Scientist: The target is a LysR family transcriptional regulator from Burkholderiaceae, possibly just one domain of it, and the site is a helical surface. The binder is a nanobody, numbered sequentially along its chain rather than by an antibody scheme.

Target: MPPIDWSHLRYILAVARGGGYAGAGRRLNVDPTVVRRRIRAIESALCFKLFQRALDGRLHPTKACEEVISRAEIVEAQISCLSATVKGLDAQ

Starting nanobody: DVQLVESGGGLVQPGGSLRLSCAASESDFSSYSMAWYRQGPGEQRELVAVISSNGRPDYADSVKGRFTISRDNAKNMVYLLMSNLRPEDTAVYYCNRGSFQPWGQGTQVTVSS

Co-folded model of the target and the binder:
Amino acid sequence: MPPIDWSHLRYILAVARGGGYAGAGRRLNVDPTVVRRRIRAIESALCFKLFQRALDGRLHPTKACEEVISRAEIVEAQISCLSATVKGLDAQ
Amino acid sequence: DVQLVESGGGLVQPGGSLRLSCAASESDFSSYSMAWYRQGPGEQRELVAVISSNGRPDYADSVKGRFTISRDNAKNMVYLLMSNLRPEDTAVYYCNRGSFQPWGQGTQVTVSS
């Protein structure tokens, strides 16, 4: 498997926040079938499940996925800092 | 629309303490990480601390052991407790959700004798 990159993490976060592939699709402006295919490919490459369907019909992060989400959120925060840093340099 | 309001900054002496607050207006607050950033005079904006959606904190090396990030999901609040402040901590402090959201005005922290 190629190394996990930010695009993979974006999809994982969107599914967690949207409670499913449809919600993630709306957040990413991407068809839900593309979202599902991307998540399944990541799960296959990692050899563990990221989501499981709960009784309420929503996708729920697995325990392993919660660790991935925590790490992805740190990456997300750094990306926001990078954009602000570039704007600050231009303003100086 | 997410609105973020930073407060609690001020002038303190080296070794002093401050507690910064961030009020967020979004209803989906608990689903996102929140972070504190700072920008010193003539410097780039840098990440200071992040608290994940599940409450796990992470810190820049320069503030580890001195700063504590926390959140209150019931009140849509994020806090940064700053202890043992140094002159190099002087900056405008911002909170943000860690995505391409508009930045608030920030709150000025000045550490000077």
């Amino acid at each position: 498997m190629p190394p996990i990159d930010w695009s993979h993490l974006r999809y994982i976060l969107a599914v967690a926040r949207g409670g499913g592939y449809a919600g993630a699709g709306r957040r990413l402006n991407v068809d839900p079938t593309v979202v599902r295919r991307r998540i399944r490919a990541i799960e296959s490459a990692l050899c563990f499940k990221l989501f499981q369907r709960a009784l309420d019909g929503r996708l729920h992060p697995t325990k392993a996925c919660e660790e991935v989400i925590s790490r992805a959120e740190i990456v997300e925060a750094q990306i926001s800092c990078l954009s602000a840093t570039v704007k600050g340099l231009d303003a100086q | 629309d997410v609105q973020l309001v930073e407060s609690g900054g001020g002038l303190v002496q080296p070794g002093g303490s401050l507690r910064l607050s961030c009020a967020a207006s979004e209803s989906d607050f608990s689903s996102y990480s929140m972070a504190w950033y700072r920008q010193g005079p003539g410097e780039q904006r840098e990440l200071v601390a992040v608290i994940s959606s599940n409450g796990r904190p992470d810190y820049a090396d320069s503030v580890k052991g001195r700063f504590t990030i926390s959140r209150d999901n019931a009140k849509n609040m994020v806090y940064l407790l700053m202890s043992n402040l140094r002159p190099e901590d002087t900056a405008v402090y911002y909170c943000n959700r860690g995505s391409f959201q508009p930045w608030g005005q920030g709150t000025q922290v000045t550490v000077s004798s």

How do they meet?

Colleague: Every structure and outcome here is computed, not measured, with designs judged at the predicted interface. The binder's CDR1 meets target R17, R27 and E73, CDR2 covers the stretch from E67 to A77, and CDR3 reaches I79 and S80. Framework residues lie along the target from A77 to T85.

Scientist: The first trial changes the binder's G98T, in CDR3. What happens?

Colleague: It is a poorer predicted binder, so the starting design remains the current lead. G98 hydrogen-bonds through its backbone to target S80. The threonine variant cannot be placed reliably, perhaps because this loop, as it stands, leaves little room for a side chain.

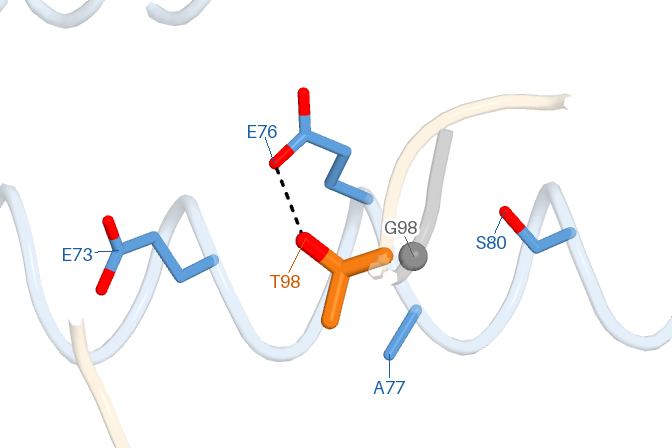
G98T beside target E73, E76, A77 and S80, with the old side chain gray, the new one orange and target residues blue. The close-ups each come from a single predicted structure, whose polar contacts are dashed; the text follows the consensus of the predictions, so the two can differ.

Scientist: And S99D with F100G, further along CDR3?

Colleague: That makes a better predicted binder and becomes the current lead. Position 99 trades its backbone bond to target S80 for contact with E76, despite the like charges. Position 100 gives up its ring's contact with I79 and bonds to S80 through the backbone. Glycine may let the loop settle closer, though neither change is isolated.

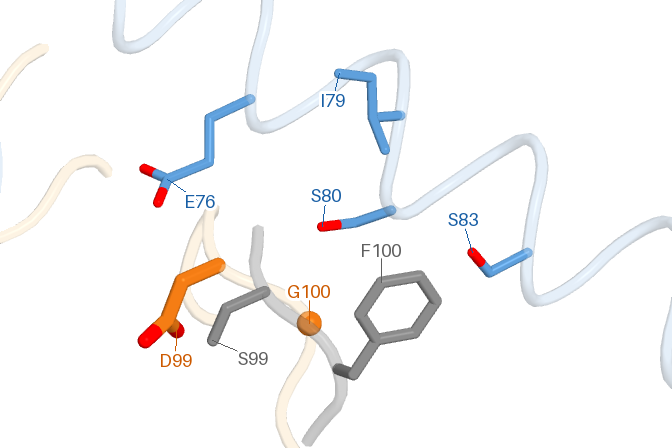
S99D and F100G with target E76, I79, S80 and S83.

Scientist: What about A35W in CDR1 with D58M in CDR2?

Colleague: The result is a much poorer predicted binder, with no dependable placement. In the current lead, A35 only grazes target A77, and D58 rests against I74. Tryptophan may be too bulky there, but methionine could also contribute.

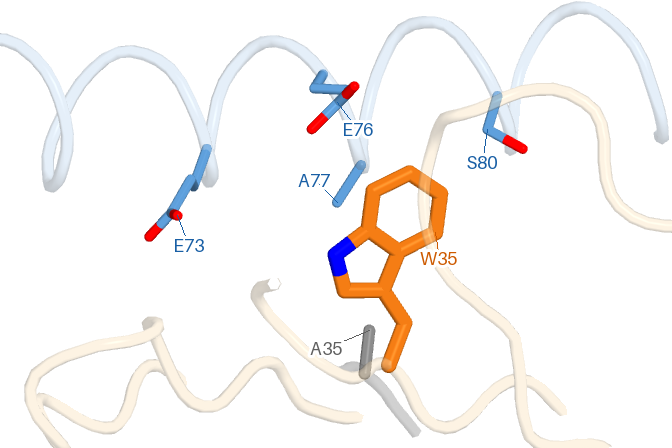
A35W near target E73, E76, A77 and S80.

Scientist: How does S31Q in CDR1 fare with G98K?

Colleague: This is a far poorer predicted binder. S31 and G98 make backbone hydrogen bonds to target R17 and S80, respectively. Longer side chains might disturb those close approaches, but the variant's position is too uncertain to tell.

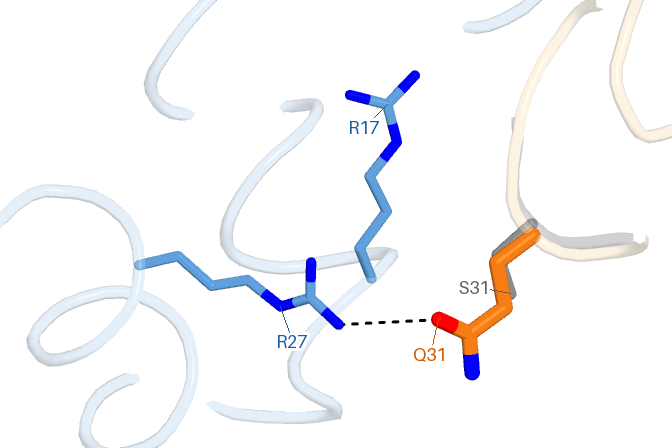
S31Q with target R17 and R27.

Scientist: Suppose Y32H in CDR1 comes with S52R in CDR2?

Colleague: They give a much poorer predicted binder that finds no convincing fit. Y32 lies against target R17 and hydrogen-bonds to R27, while S52 sits against S70. Histidine may fall short of tyrosine's reach, and arginine may crowd the helix.

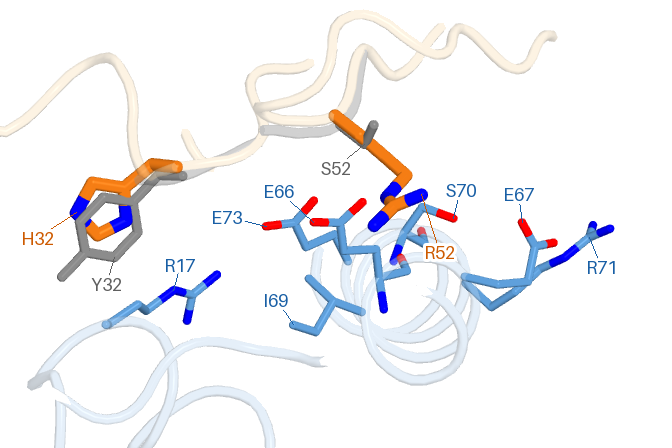
S52R and Y32H laid onto the earlier design's pose, near target R17, E67, S70 and E73.

Scientist: What do S33K in CDR1 and G98W do?

Colleague: They make it a far poorer predicted binder, with no trustworthy arrangement. S33 touches target E73, and G98 bonds to S80. Lysine could complement the glutamate's charge, but both replacements are large, so crowding is plausible.

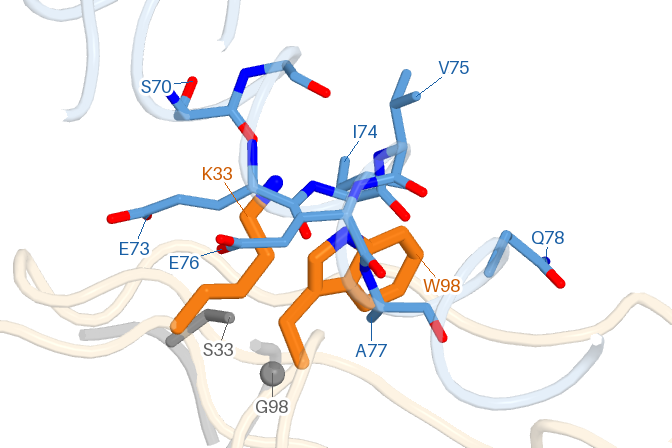
G98W and S33K laid onto the earlier design's pose, near target E73, I74, E76 and A77.

Scientist: How about N54S and R56L in CDR2?

Colleague: It is about as good a predicted binder, so the current lead stays. N54 only brushes target E66 and S70, whereas serine hydrogen-bonds to S70. Leucine gives up R56's salt bridge with E67, escapes its like-charge neighbour R71, and lies against S70, R71 and I74. Binder S33 and S52 gain contacts with E73, while the framework loses some with A77 and A84. These shifts seem to cancel.

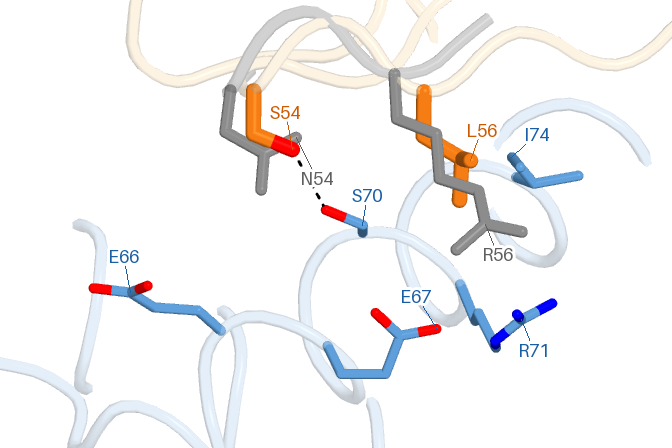
R56L and N54S with target E66, E67, S70, R71 and I74.

Scientist: And Y32S together with S33D?

Colleague: That pair yields a much poorer predicted binder, which cannot be positioned with confidence. Serine removes the tyrosine that meets target R17 and R27, and aspartate puts a negative charge where S33 touches E73. Either could be costly.

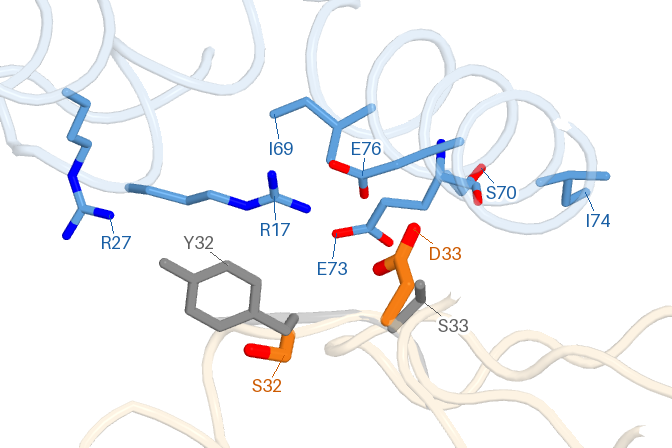
S33D and Y32S laid onto the earlier design's pose, near target R17, R27 and E73.

Scientist: What comes of S33G with D58S?

Colleague: A better predicted binder, and both changes enter the current lead. Where S33 rests against target E73, glycine forms a backbone hydrogen bond to it, suggesting a closer approach. S58 keeps D58's contact with I74, and a neutral residue may suit that hydrophobic neighbour better.

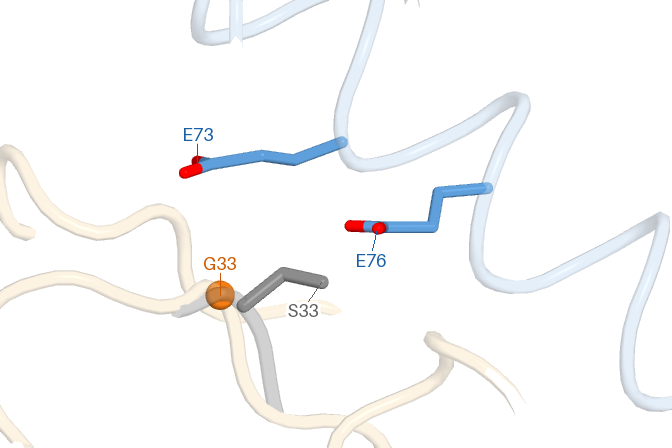
S33G with target E73 and E76.

Scientist: What does G98T do on this background?

Colleague: Here it is a better predicted binder and becomes the current lead. Threonine keeps glycine's backbone bond to target S80, nestles against E73, E76 and A77, and hydrogen-bonds to E76. The same change hurts the starting design, so the intervening changes, perhaps the glycines at 33 and 100, seem to make room for it.

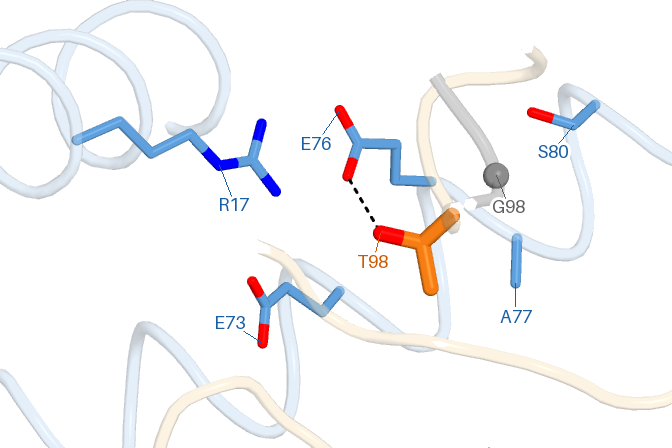
G98T with target R17, E73, E76, A77 and S80.

Scientist: What if G33S and D99S restore those serines?

Colleague: The design is then a far poorer predicted binder. S33 hydrogen-bonds to target E73 in place of glycine's backbone bond, while S99 scarcely reaches E76, which D99 lies against. The binder also loses D28's salt bridge with R27 and the contacts of S31 and Y32 with R17, suggesting that CDR1 is displaced.

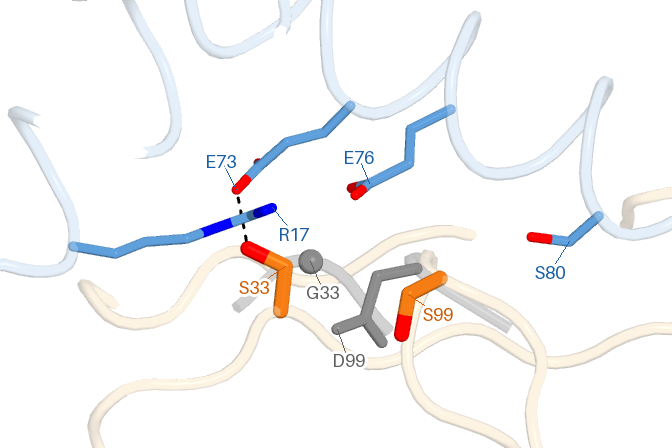
G33S and D99S with target R17, E73, E76 and S80.

Scientist: How does Y32R with N54S compare?

Colleague: It is a poorer predicted binder. Tyrosine's contacts with target R17 and R27 give way to a positive charge beside both, which probably repels them, and binder S31 loses its bond to R17. Position 54 swaps a hydrogen bond to E66's backbone for one to S70, and binder D99 sits close to the like-charged E76.

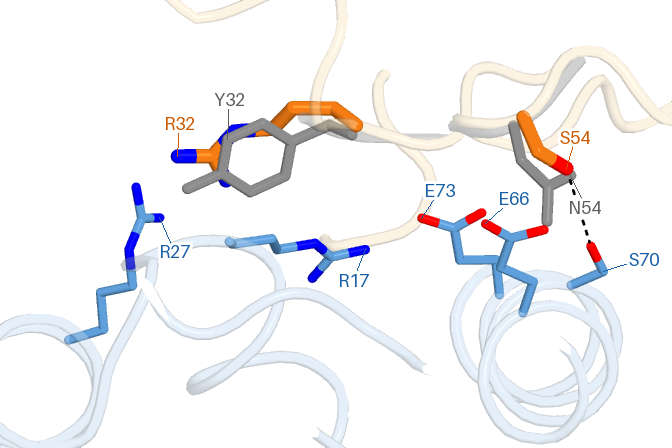
Y32R and N54S with target R17, R27, E66, S70 and E73.

Scientist: And N54H alone?

Colleague: As a predicted binder it is neither better nor poorer, and the current lead keeps N54. Histidine replaces the bond to target E66's backbone with contact against E66 and I69, while binder R56 comes near the like-charged R71. That hydrogen bond appears replaceable.

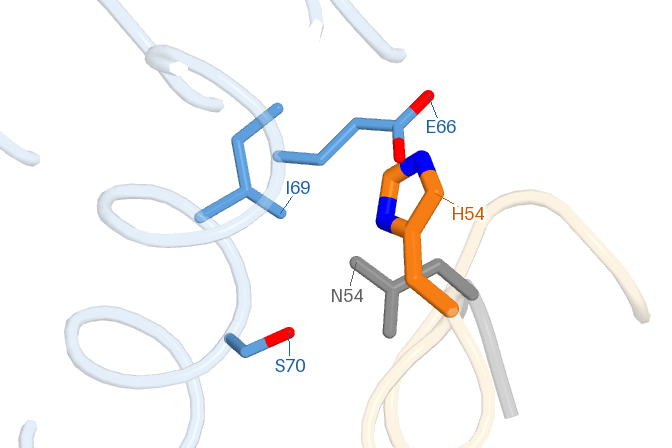
N54H with target E66, I69 and S70.

Scientist: What about G33S with G100F?

Colleague: This one is a much poorer predicted binder. S33 hydrogen-bonds to target R17 and E73 instead of making glycine's backbone bond, but binder S31 and Y32 lose their hold on R17, and Y32 its bond to R27. F100 hardly meets S80, to which glycine bonds. Both trials restoring S33 loosen CDR1, which implicates serine without isolating it.

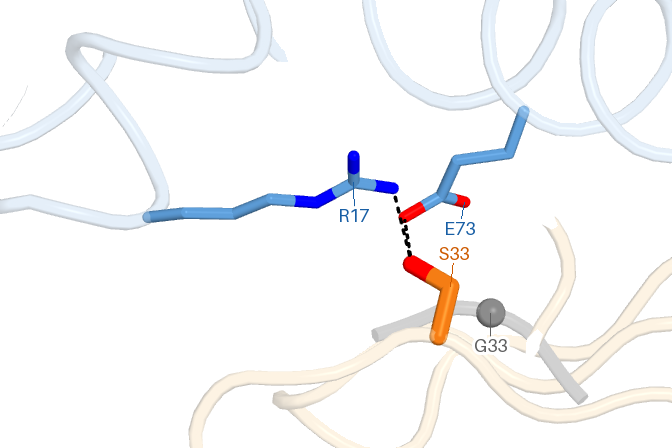
G33S with target R17 and E73.

Scientist: Does D99G by itself make a difference?

Colleague: Yes, it is a poorer predicted binder. Glycine drops aspartate's contact with target E76 and gains a backbone bond to S80, but binder T98 and G100 lose theirs. D99 may hold the loop in a shape that serves its neighbours, despite its charge.

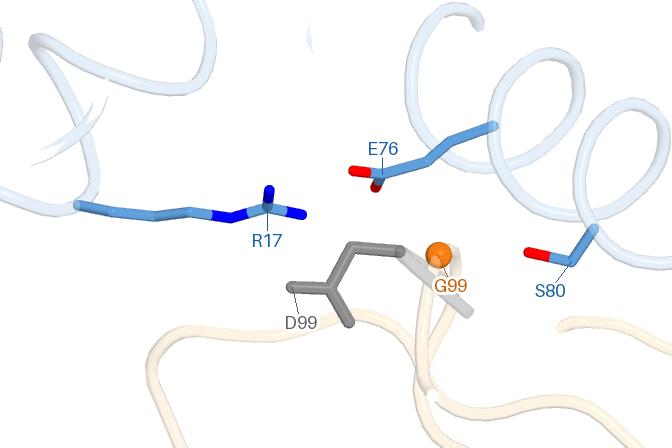
D99G with target R17, E76 and S80.

Scientist: And S52A with T98G?

Colleague: Together they make a far poorer predicted binder. Alanine touches target S70 just as serine does, but G98 only skims E76, A77 and S80, without threonine's hydrogen bonds. Binder G33 and N54 also lose their bonds to E73 and E66. Removing threonine probably matters, though alanine may share the cost.

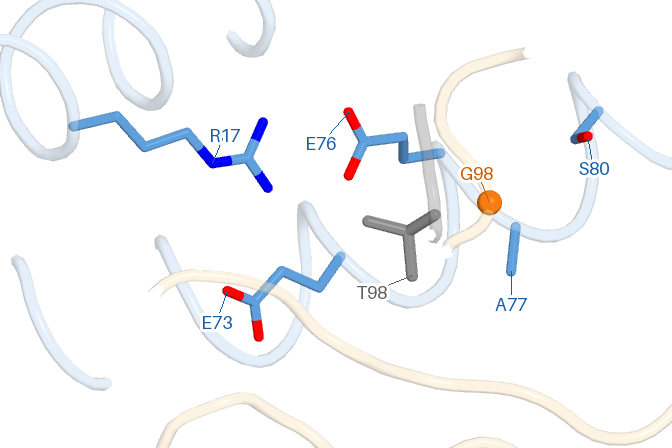
T98G with target R17, E73, E76, A77 and S80.

Scientist: What happens with T98E?

Colleague: It is a much poorer predicted binder, with no reliable fit. Threonine sits against target E73, E76 and A77, so glutamate would probably force a longer, negative side chain between acidic neighbours.

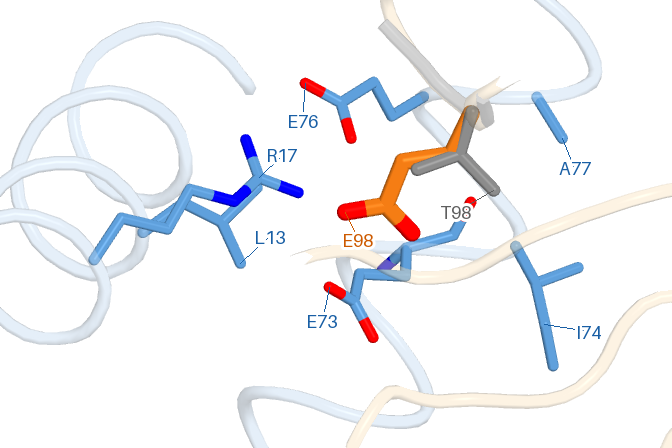
T98E laid onto the earlier design's pose, near target R17, E73, E76 and A77.

Scientist: And D28E in CDR1?

Colleague: It is an equally good predicted binder, more or less, and the current lead keeps D28. Both acids form a salt bridge with target R27, so charge seems to matter more than length.

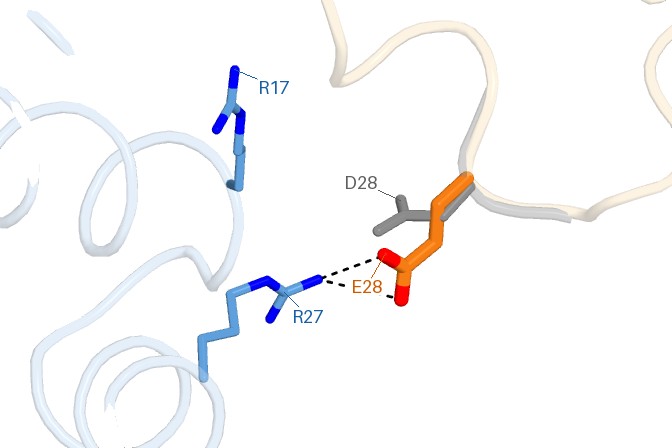
D28E with target R17 and R27.

Scientist: Which design comes out best overall?

Colleague: The one carrying S33G, D58S, G98T, S99D and F100G. It is a far better predicted binder than the start, with a confidently modelled interface.

Final nanobody: DVQLVESGGGLVQPGGSLRLSCAASESDFSSYGMAWYRQGPGEQRELVAVISSNGRPSYADSVKGRFTISRDNAKNMVYLLMSNLRPEDTAVYYCNRTDGQPWGQGTQVTVSS

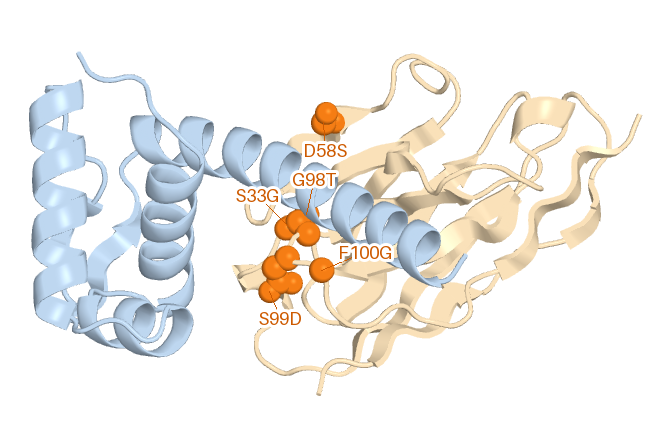
The whole final complex, with the target pale blue, the binder pale orange and side chains that differ from the start as orange spheres.

Scientist: So what does this target want from a binder?

Colleague: The predictions favor a close fit along the helix bearing target E73, E76, A77 and S80. On the binder, that means glycine at 33 and 100 for backbone hydrogen bonds and, in that setting, threonine at 98, whose compact side chain supplies both packing and a hydroxyl. Aspartate is preferred to glycine at 99. Target R17 and R27 suit an acid at binder position 28 and tyrosine at 32, with S31 bonding through its backbone.

In CDR2, small residues at 52, 53 and 58 lie against the helix, while 54 and 56 appear more tolerant. Framework Y37, Q44, L47 and W103 cover the target from A77 to T85, though no trial varies them.

The predictions argue against positive charge at 32, negative charge at 98, and bulk at 33, 35, 52, 98 or 100, although much of that evidence comes from paired changes. Above all, they favor keeping CDR1 on the target's arginines and CDR3 on S80 over any new local contact that disturbs them.